The starting design was a helical minibinder of 94 residues, modelled against a TerB family tellurite resistance protein from Bacteroidota, possibly a single domain of it.

Target sequence: MIPELKNLTESEIDLLKKIPAMVTILIAGADEEISKSELKEAINLTKIKQSKARKELLSYYQDIAPDFEKSLNELLDSYPKEAEVRSKQVVEEIERLNDILKKVDKNWAIQFVDSMKDIAKKVAEAAGGVFGYLSIGYEESKLIDLKMIKVSD

Starting binder sequence: SLKEELSNKQTLGKAAEKYMEKLEKKKDVKKSKAALERAEYALVQIKNLYDAAEKSDDPADKALLDDVKDAYKDWEDKKADMKKILKAAEKANS

Co-folded model of the target and the binder:
């Protein structure tokens, strides 16, 4: 049970629980190749965050971490194989988070997004695919900083 | 913030090192050319970041100048490595 999410529907909670895996897939799969070694960084981070995340996020990470690797692999299998198509779909699904975050405590939402940015950064450093995805003139910050996610009033 | 922009270039640099390992294995000419072009663009962006930090009235921004210089040097090395990778890929596909 994640007390901070008690006022959300089951569908909204389900999406929130998938965001770390979706961020991992977006960043690790930014080029066409995803290997299990590229996903290991996100799996390790989720295990660490069960005890090392900000206090506000401990219940969240303790809830999702036991099944994270299984959920990540299942979610990856559910997406299109082609990187550009997959990335567009993942971004659209992550954008659904924006309305949901308006319904939770603002501090929790800020900490959650900061934690997702930490995952994105570390996966990008480990996987390398973000560099291979970017075209001339595209700002890497849109992916690494998760610019599709907004915390607003 | 200028600090966030610098951090993103440092993260991208680590991603580039990892991507170069993939390029060395695949010897893909098209992707190696794109990587070199991206490194050249990163150098332009870091120079712009230096200029912005130098002109800023904020002491925190001016404090970044040495780290920005280091990032520029690191990316010059990546550009040189990417040139070698491209040359090797072209040779392998000739």
């Amino acid at each position: 049970m994640i007390p901070e999410l008690k006022n959300l529907t089951e569908s909204e909670i389900d999406l929130l629980k998938k965001i770390p895996a979706m961020v991992t897939i977006l960043i690790a799969g930014a080029d066409e190749e995803i290997s299990k070694s590229e996903l290991k960084e996100a799996i390790n981070l989720t295990k660490i965050k069960q005890s090392k995340a900000r206090k506000e996020l401990l219940s969240y990470y303790q809830d999702i971490a036991p099944d994270f690797e299984k959920s990540l692999n299942e979610l990856l299998d559910s997406y299109p194989k082609e990187a550009e198509v997959r990335s567009k779909q993942v971004v659209e699904e992550i954008e659904r988070l924006n309305d949901i975050l308006k319904k939770v405590d603002k501090n929790w939402a800020i900490q959650f997004v900061d934690s997702m940015k930490d995952i994105a950064k570390k996966v990008a450093e480990a996987a390398g695919g973000v560099f291979g995805y970017l075209s001339i003139g595209y700002e890497e910050s849109k992916l690494i900083d998760l610019k599709m996610i907004k915390v607003s009033d | 913030s200028l600090k966030e922009e610098l951090s993103n270039k440092q993260t991208l640099g680590k991603a580039a090192e990892k991507y170069m390992e993939k390029l060395e294995k695949k010897k893909d000419v098209k992707k190696s050319k794109a990587a070199l072009e991206r490194a050249e663009y990163a150098l332009v962006q870091i120079k712009n970041l230096y200029d912005a930090a130098e002109k800023s009235d904020d002491p925190a921004d001016k404090a970044l100048l040495d780290d920005v210089k280091d990032a520029y040097k690191d990316w010059e090395d990546k550009k040189a490595d990417m040139k070698k990778i491209l040359k090797a890929a072209e040779k392998a596909n000739s």

The binder's first helix supplied most of the interface. Leu12, Ala16 and Tyr19 gathered around target Phe131, joined by Arg38 from the second helix and Trp75 and Met82 from the third, while flanking lysines paired with acidic target residues. All structures and effects on binding described here came from prediction, not from experiment.

Each mutant was built on the best design so far, termed the template. Residues belong to the binder unless identified as the target's.

## Lys31 to Leu

For predicted binding, Lys31 to Leu was detrimental. Neither side chain made a stable target contact from this second-helix position, although Tyr41 lost its packing against target Ile136. The local contacts did not explain the decline.

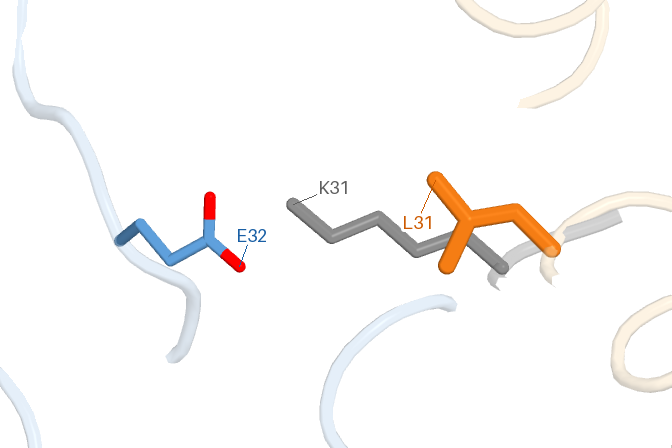
Lys31 to Leu near target Glu32, with the old side chain gray, the new one orange and the target blue. Dashes in these pictures mark polar contacts in a single prediction; only those that persist from model to model count as bonds in the text.

## Asn8 to Val

Asn8 to Val gave roughly equal predicted affinity, and the template was retained. Valine still rested against target Ser141 but could not hydrogen-bond to target Asp145, suggesting that this bond contributed little.

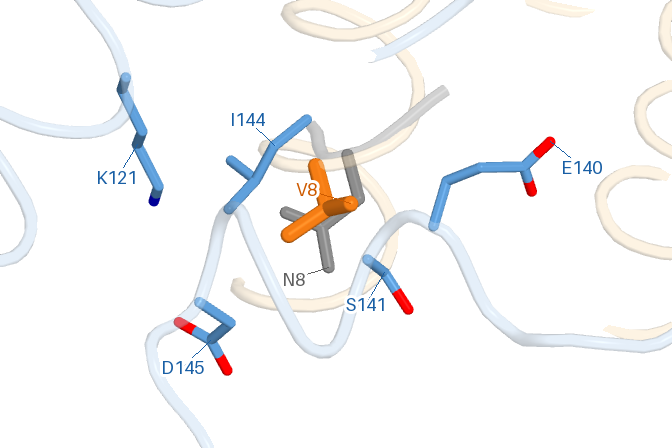
Asn8 to Val beside target Ser141, Ile144 and Asp145.

## Ala15 to His

With Ala15 to His, engagement of the target was expected to be impaired. Alanine had lain against target Gly128, whereas the mutant could not be placed reliably. An imidazole ring probably needed more room than this close approach allowed.

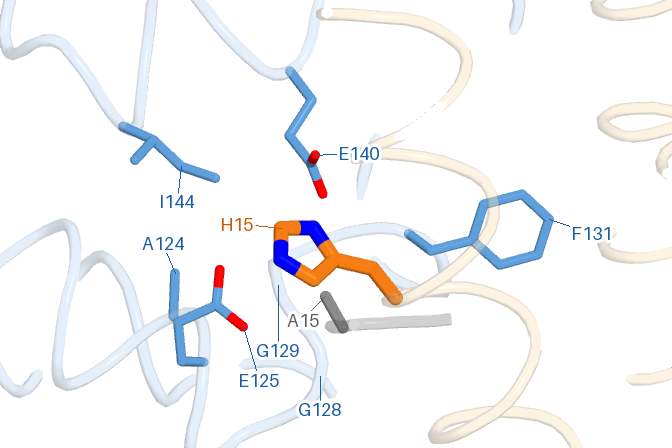
Ala15 to His among target Ala124, Gly128 and Phe131.

## Tyr19 to Leu and Tyr41 to His

The mutant combining Tyr19 to Leu with Tyr41 to His performed worse than the template in prediction. Tyr19 had covered target Gly128, Phe131 and Gly132, and Tyr41 had met target Ile136 and Gly137. No dependable binding mode emerged, and the two effects could not be separated.

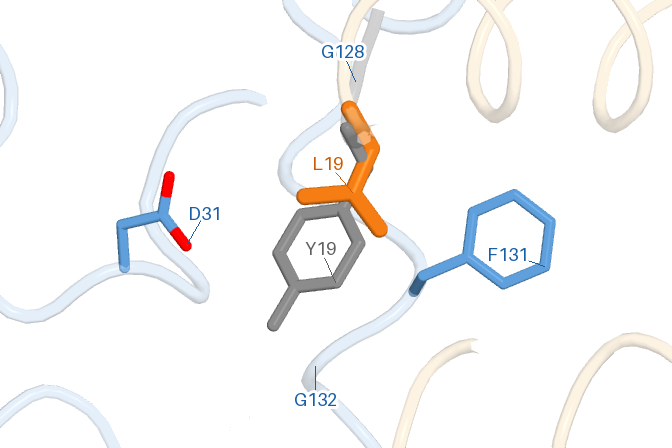
Tyr19 to Leu near target Gly128, Phe131 and Gly132.

## Lys9 to Leu and Thr11 to Val

Together, Lys9 to Leu and Thr11 to Val were unfavorable for modelled binding. Position 9 lost its salt bridge to target Glu140. Val11 still touched target Lys121 and Ile144 but lacked the hydroxyl that had bonded to target Glu125. Either polar loss could have been responsible.

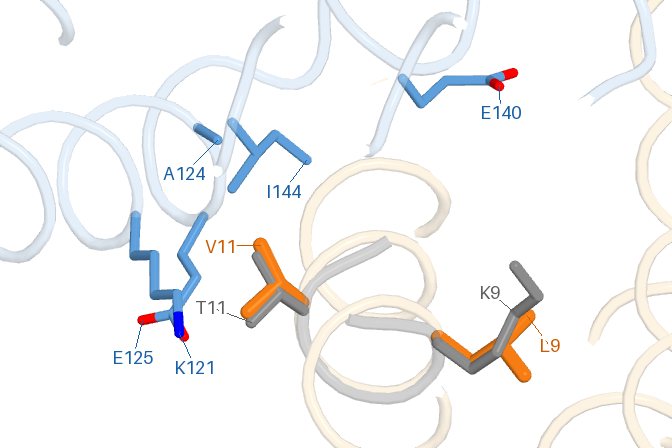
Lys9 to Leu and Thr11 to Val with target Lys121, Glu125 and Glu140.

## Ala15 to Asp

Ala15 to Asp produced a large loss of predicted affinity. Where alanine had fitted against target Gly128, the arrangement became uncertain. Burying a carboxylate against an already acidic surface was probably costly.

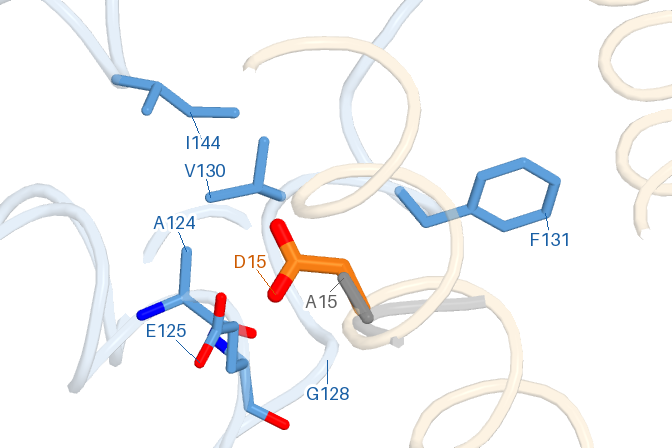
Ala15 to Asp, overlaid on the template's pose, near target Glu125, Gly128 and Phe131.

## Ala16 to Leu

Ala16 to Leu was predicted to enhance engagement, and this mutant became the template. Both residues contacted target Phe131, but the larger leucine plausibly covered the ring more fully. Leu12 gained packing against target Ser141 and Ile144, and Ala15 shifted from target Gly128 to Ala124. The gain came despite lost salt bridges from Lys9 to target Glu140 and from Lys22 to target Asp31.

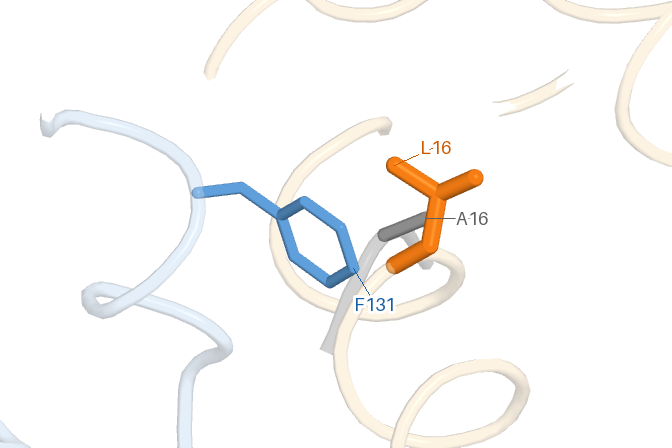
Ala16 to Leu beside target Phe131.

## Tyr19 to His and Arg38 to Lys

The Tyr19 to His, Arg38 to Lys mutant was computed to fare worse than the new template. His19 touched target Phe131 and bonded to its backbone, but gave up target Gly128 and Gly132. Lys38 kept the salt bridge that arginine now made to target Glu140, yet lost the hydrogen bonds to the target backbone at Phe131 and Tyr133. Both the smaller ring and the missing guanidinium may have mattered.

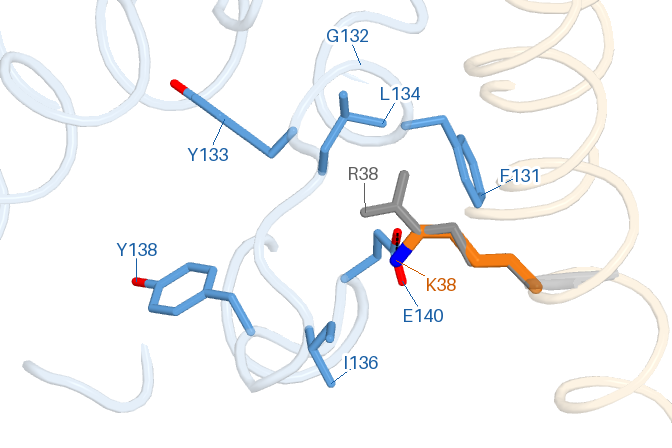
Arg38 to Lys with target Phe131, Tyr133 and Glu140.

## Lys18 to Leu and Lys22 to Ile

Pairing Lys18 to Leu with Lys22 to Ile was strongly detrimental to predicted binding. Both lysines had leaned on target Ala127, with Lys22 also hydrogen-bonding to its backbone. The mutant had no trustworthy placement, perhaps because aliphatic side chains offered neither that bond nor a complementary charge.

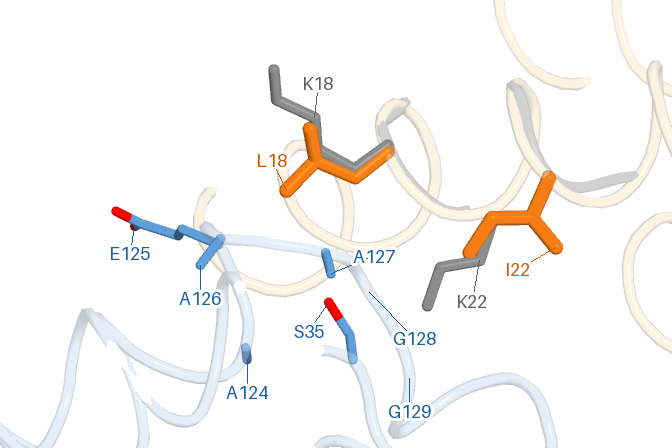
Lys18 to Leu and Lys22 to Ile, overlaid on the template's pose, near target Ala127 and Gly128.

## Thr11 to His and Lys22 to Trp

Thr11 to His with Lys22 to Trp brought a steep fall in predicted affinity. Bulky rings replaced side chains that had hydrogen-bonded to target Glu125 and Ala127, respectively. Crowding was plausible, but the complex was too uncertain to implicate either site.

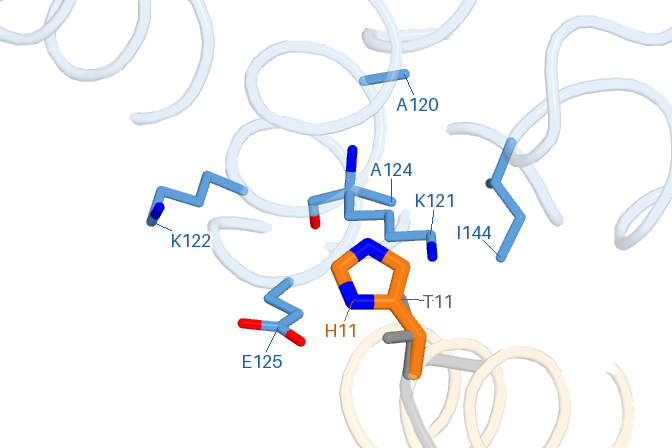
Thr11 to His, overlaid on the template's pose, among target Lys121, Glu125 and Ile144.

## Thr11 to Asp

On its own, Thr11 to Asp was expected to impair engagement severely. Threonine had nestled among target Lys121, Glu125 and Ile144, and no reliable pose survived its replacement. Aspartate probably turned the hydrogen bond with target Glu125 into a repulsion.

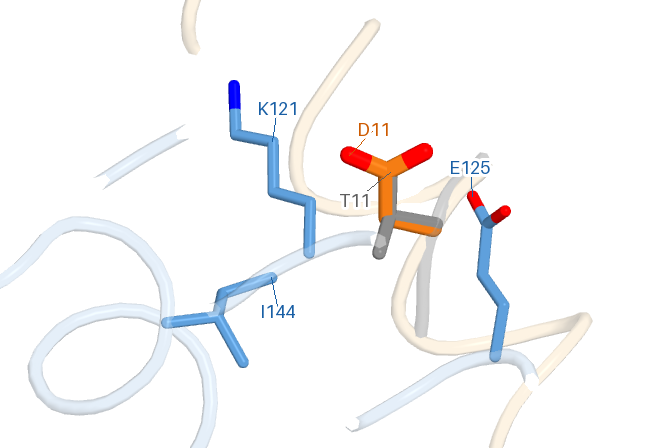
Thr11 to Asp, overlaid on the template's pose, with target Lys121, Glu125 and Ile144.

## Tyr19 to Leu

The single Tyr19 to Leu mutant performed far worse than the template in prediction. Leucine still reached target Phe131 but not target Gly128 or Gly132. The broad, flat tyrosine ring appeared better suited to this glycine-rich stretch than a branched side chain.

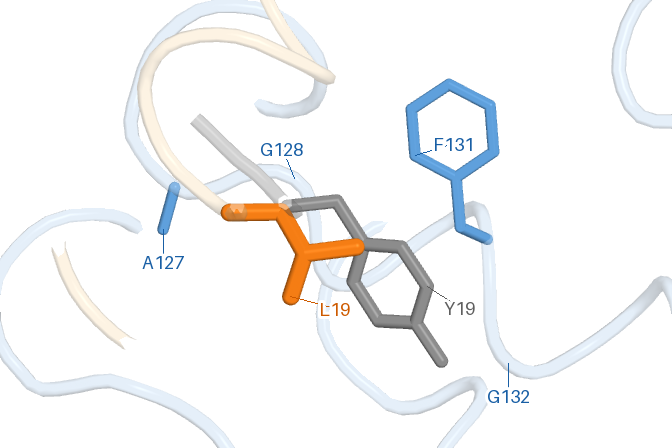
Tyr19 to Leu beside target Gly128, Phe131 and Gly132.

## Thr11 to Arg and Arg38 to Glu

For modelled binding, Thr11 to Arg with Arg38 to Glu was highly damaging. No convincing complex was obtained. Arginine may have overfilled the threonine site beside target Lys121, while glutamate would have put a like charge where Arg38 had paired with target Glu140.

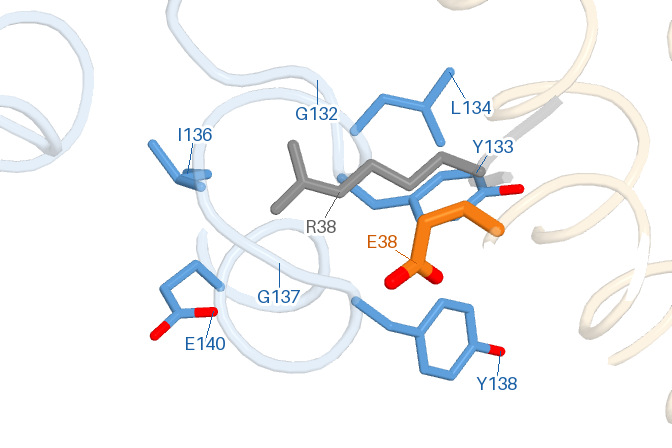
Arg38 to Glu near target Tyr133, Leu134 and Glu140.

## Glu4 to Asn and Asn8 to Leu

Glu4 to Asn with Asn8 to Leu yielded a gain in predicted affinity, and both joined Leu16 in the template. Glu4 had held a negative charge near target Asp145, whereas Asn4 hydrogen-bonded to it. Position 8 shifted its packing from target Ile144 to Asp145, and Ser7 gained a hydrogen bond to target Lys121. Relief of repulsion, added nonpolar surface or both could have helped.

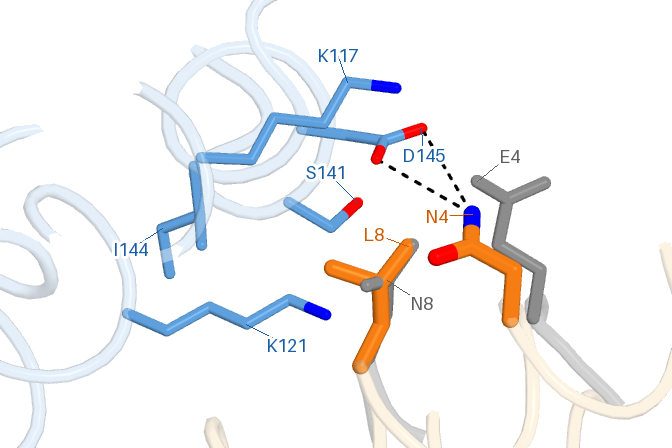
Glu4 to Asn and Asn8 to Leu with target Lys121, Ile144 and Asp145.

## Ala15 to Gly

A binder carrying Ala15 to Gly was predicted to engage the target much more weakly. Alanine had sat against target Ala124 and Phe131, which glycine only grazed. Removing the methyl group probably left a gap and made the helix less stable.

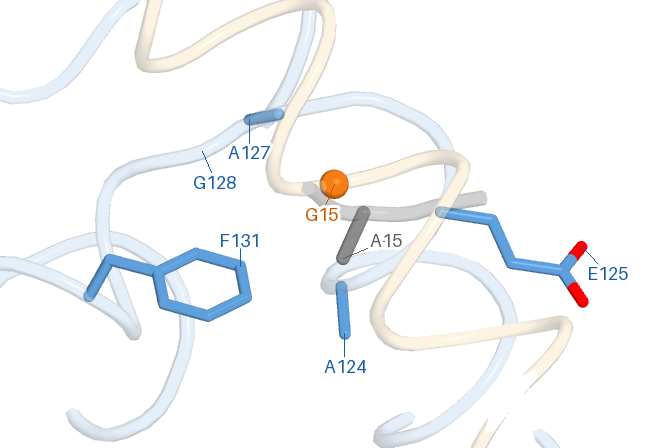
Ala15 to Gly among target Ala124, Gly128 and Phe131.

## Leu12 to Lys and Tyr41 to His

The Leu12 to Lys, Tyr41 to His mutant was computed to fall far below the template. Leu12 had contacted target Phe131, Glu140 and Ile144, while Tyr41 no longer had a steady partner. Charge in the nonpolar center seemed the likelier cause, although the mutant's position was unresolved and neither substitution was isolated.

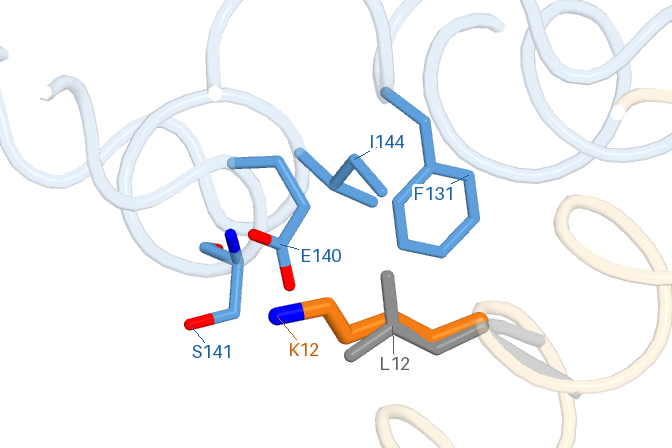
Leu12 to Lys, overlaid on the template's pose, near target Phe131, Glu140 and Ile144.

## Ala35 to Asn and Tyr41 to His

Ala35 to Asn with Tyr41 to His was beneficial for predicted binding, and both were kept. Ala35 had merely brushed target Leu134, whereas Asn35 lay against target Phe131 and hydrogen-bonded to its backbone. His41 made only marginal contact with target Glu139. Elsewhere, Tyr19 regained target Gly132 and Ser7 lost its bond to target Lys121. The contacts pointed toward Asn35, but the gain could be assigned only to the pair.

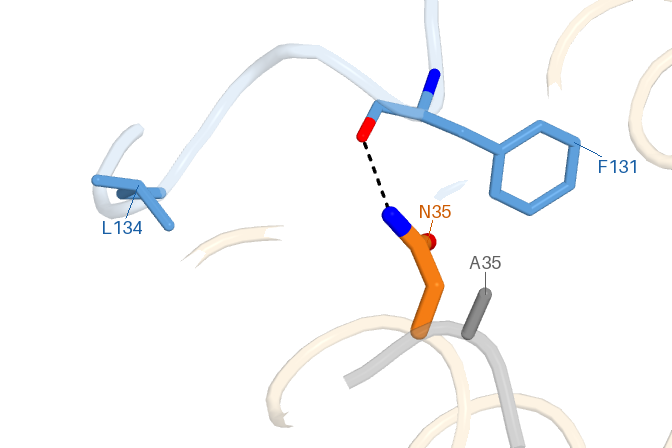
Ala35 to Asn beside target Phe131 and Leu134.

## The resulting design and the target's preferences

The best design carried Glu4 to Asn, Asn8 to Leu, Ala16 to Leu, Ala35 to Asn and Tyr41 to His. Its interface was modelled with confidence, and its predicted binding was far better than that of the starting design.

Final binder sequence: SLKNELSLKQTLGKALEKYMEKLEKKKDVKKSKANLERAEHALVQIKNLYDAAEKSDDPADKALLDDVKDAYKDWEDKKADMKKILKAAEKANS

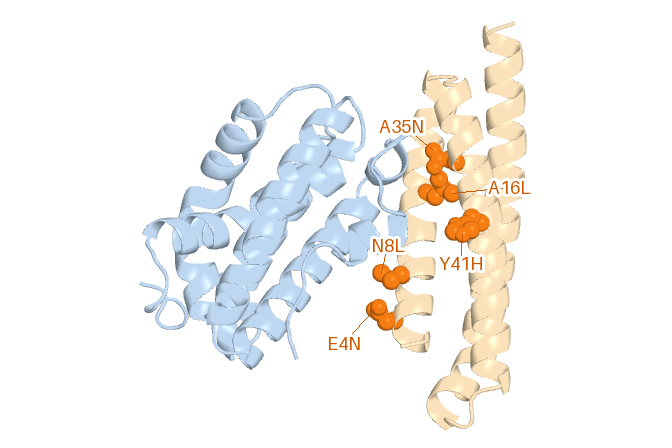
The final complex, with the target pale blue, the binder pale orange and the substituted side chains as orange spheres.

The predictions favored a nonpolar enclosure for target Phe131, with leucines at positions 12 and 16, tyrosine at 19, and alanine at 15, where histidine, aspartate and glycine all did worse. Around it they favored hydrogen-bond donors: Thr11 for target Glu125, and Asn35 and Arg38 for the target backbone, with Arg38 also pairing with target Glu140. Lysines at 18, 22 and 31 suited the acidic surroundings, as did uncharged Asn4 and Leu8 near target Asp145. The preferences at positions 4, 8, 12, 18, 22, 35 and 38 rested on double mutants and were less certain. Overall, the predictions argued against acidic side chains at the interface, charge in its nonpolar center, added bulk at positions 11 and 15, and loss of the tyrosine ring at 19.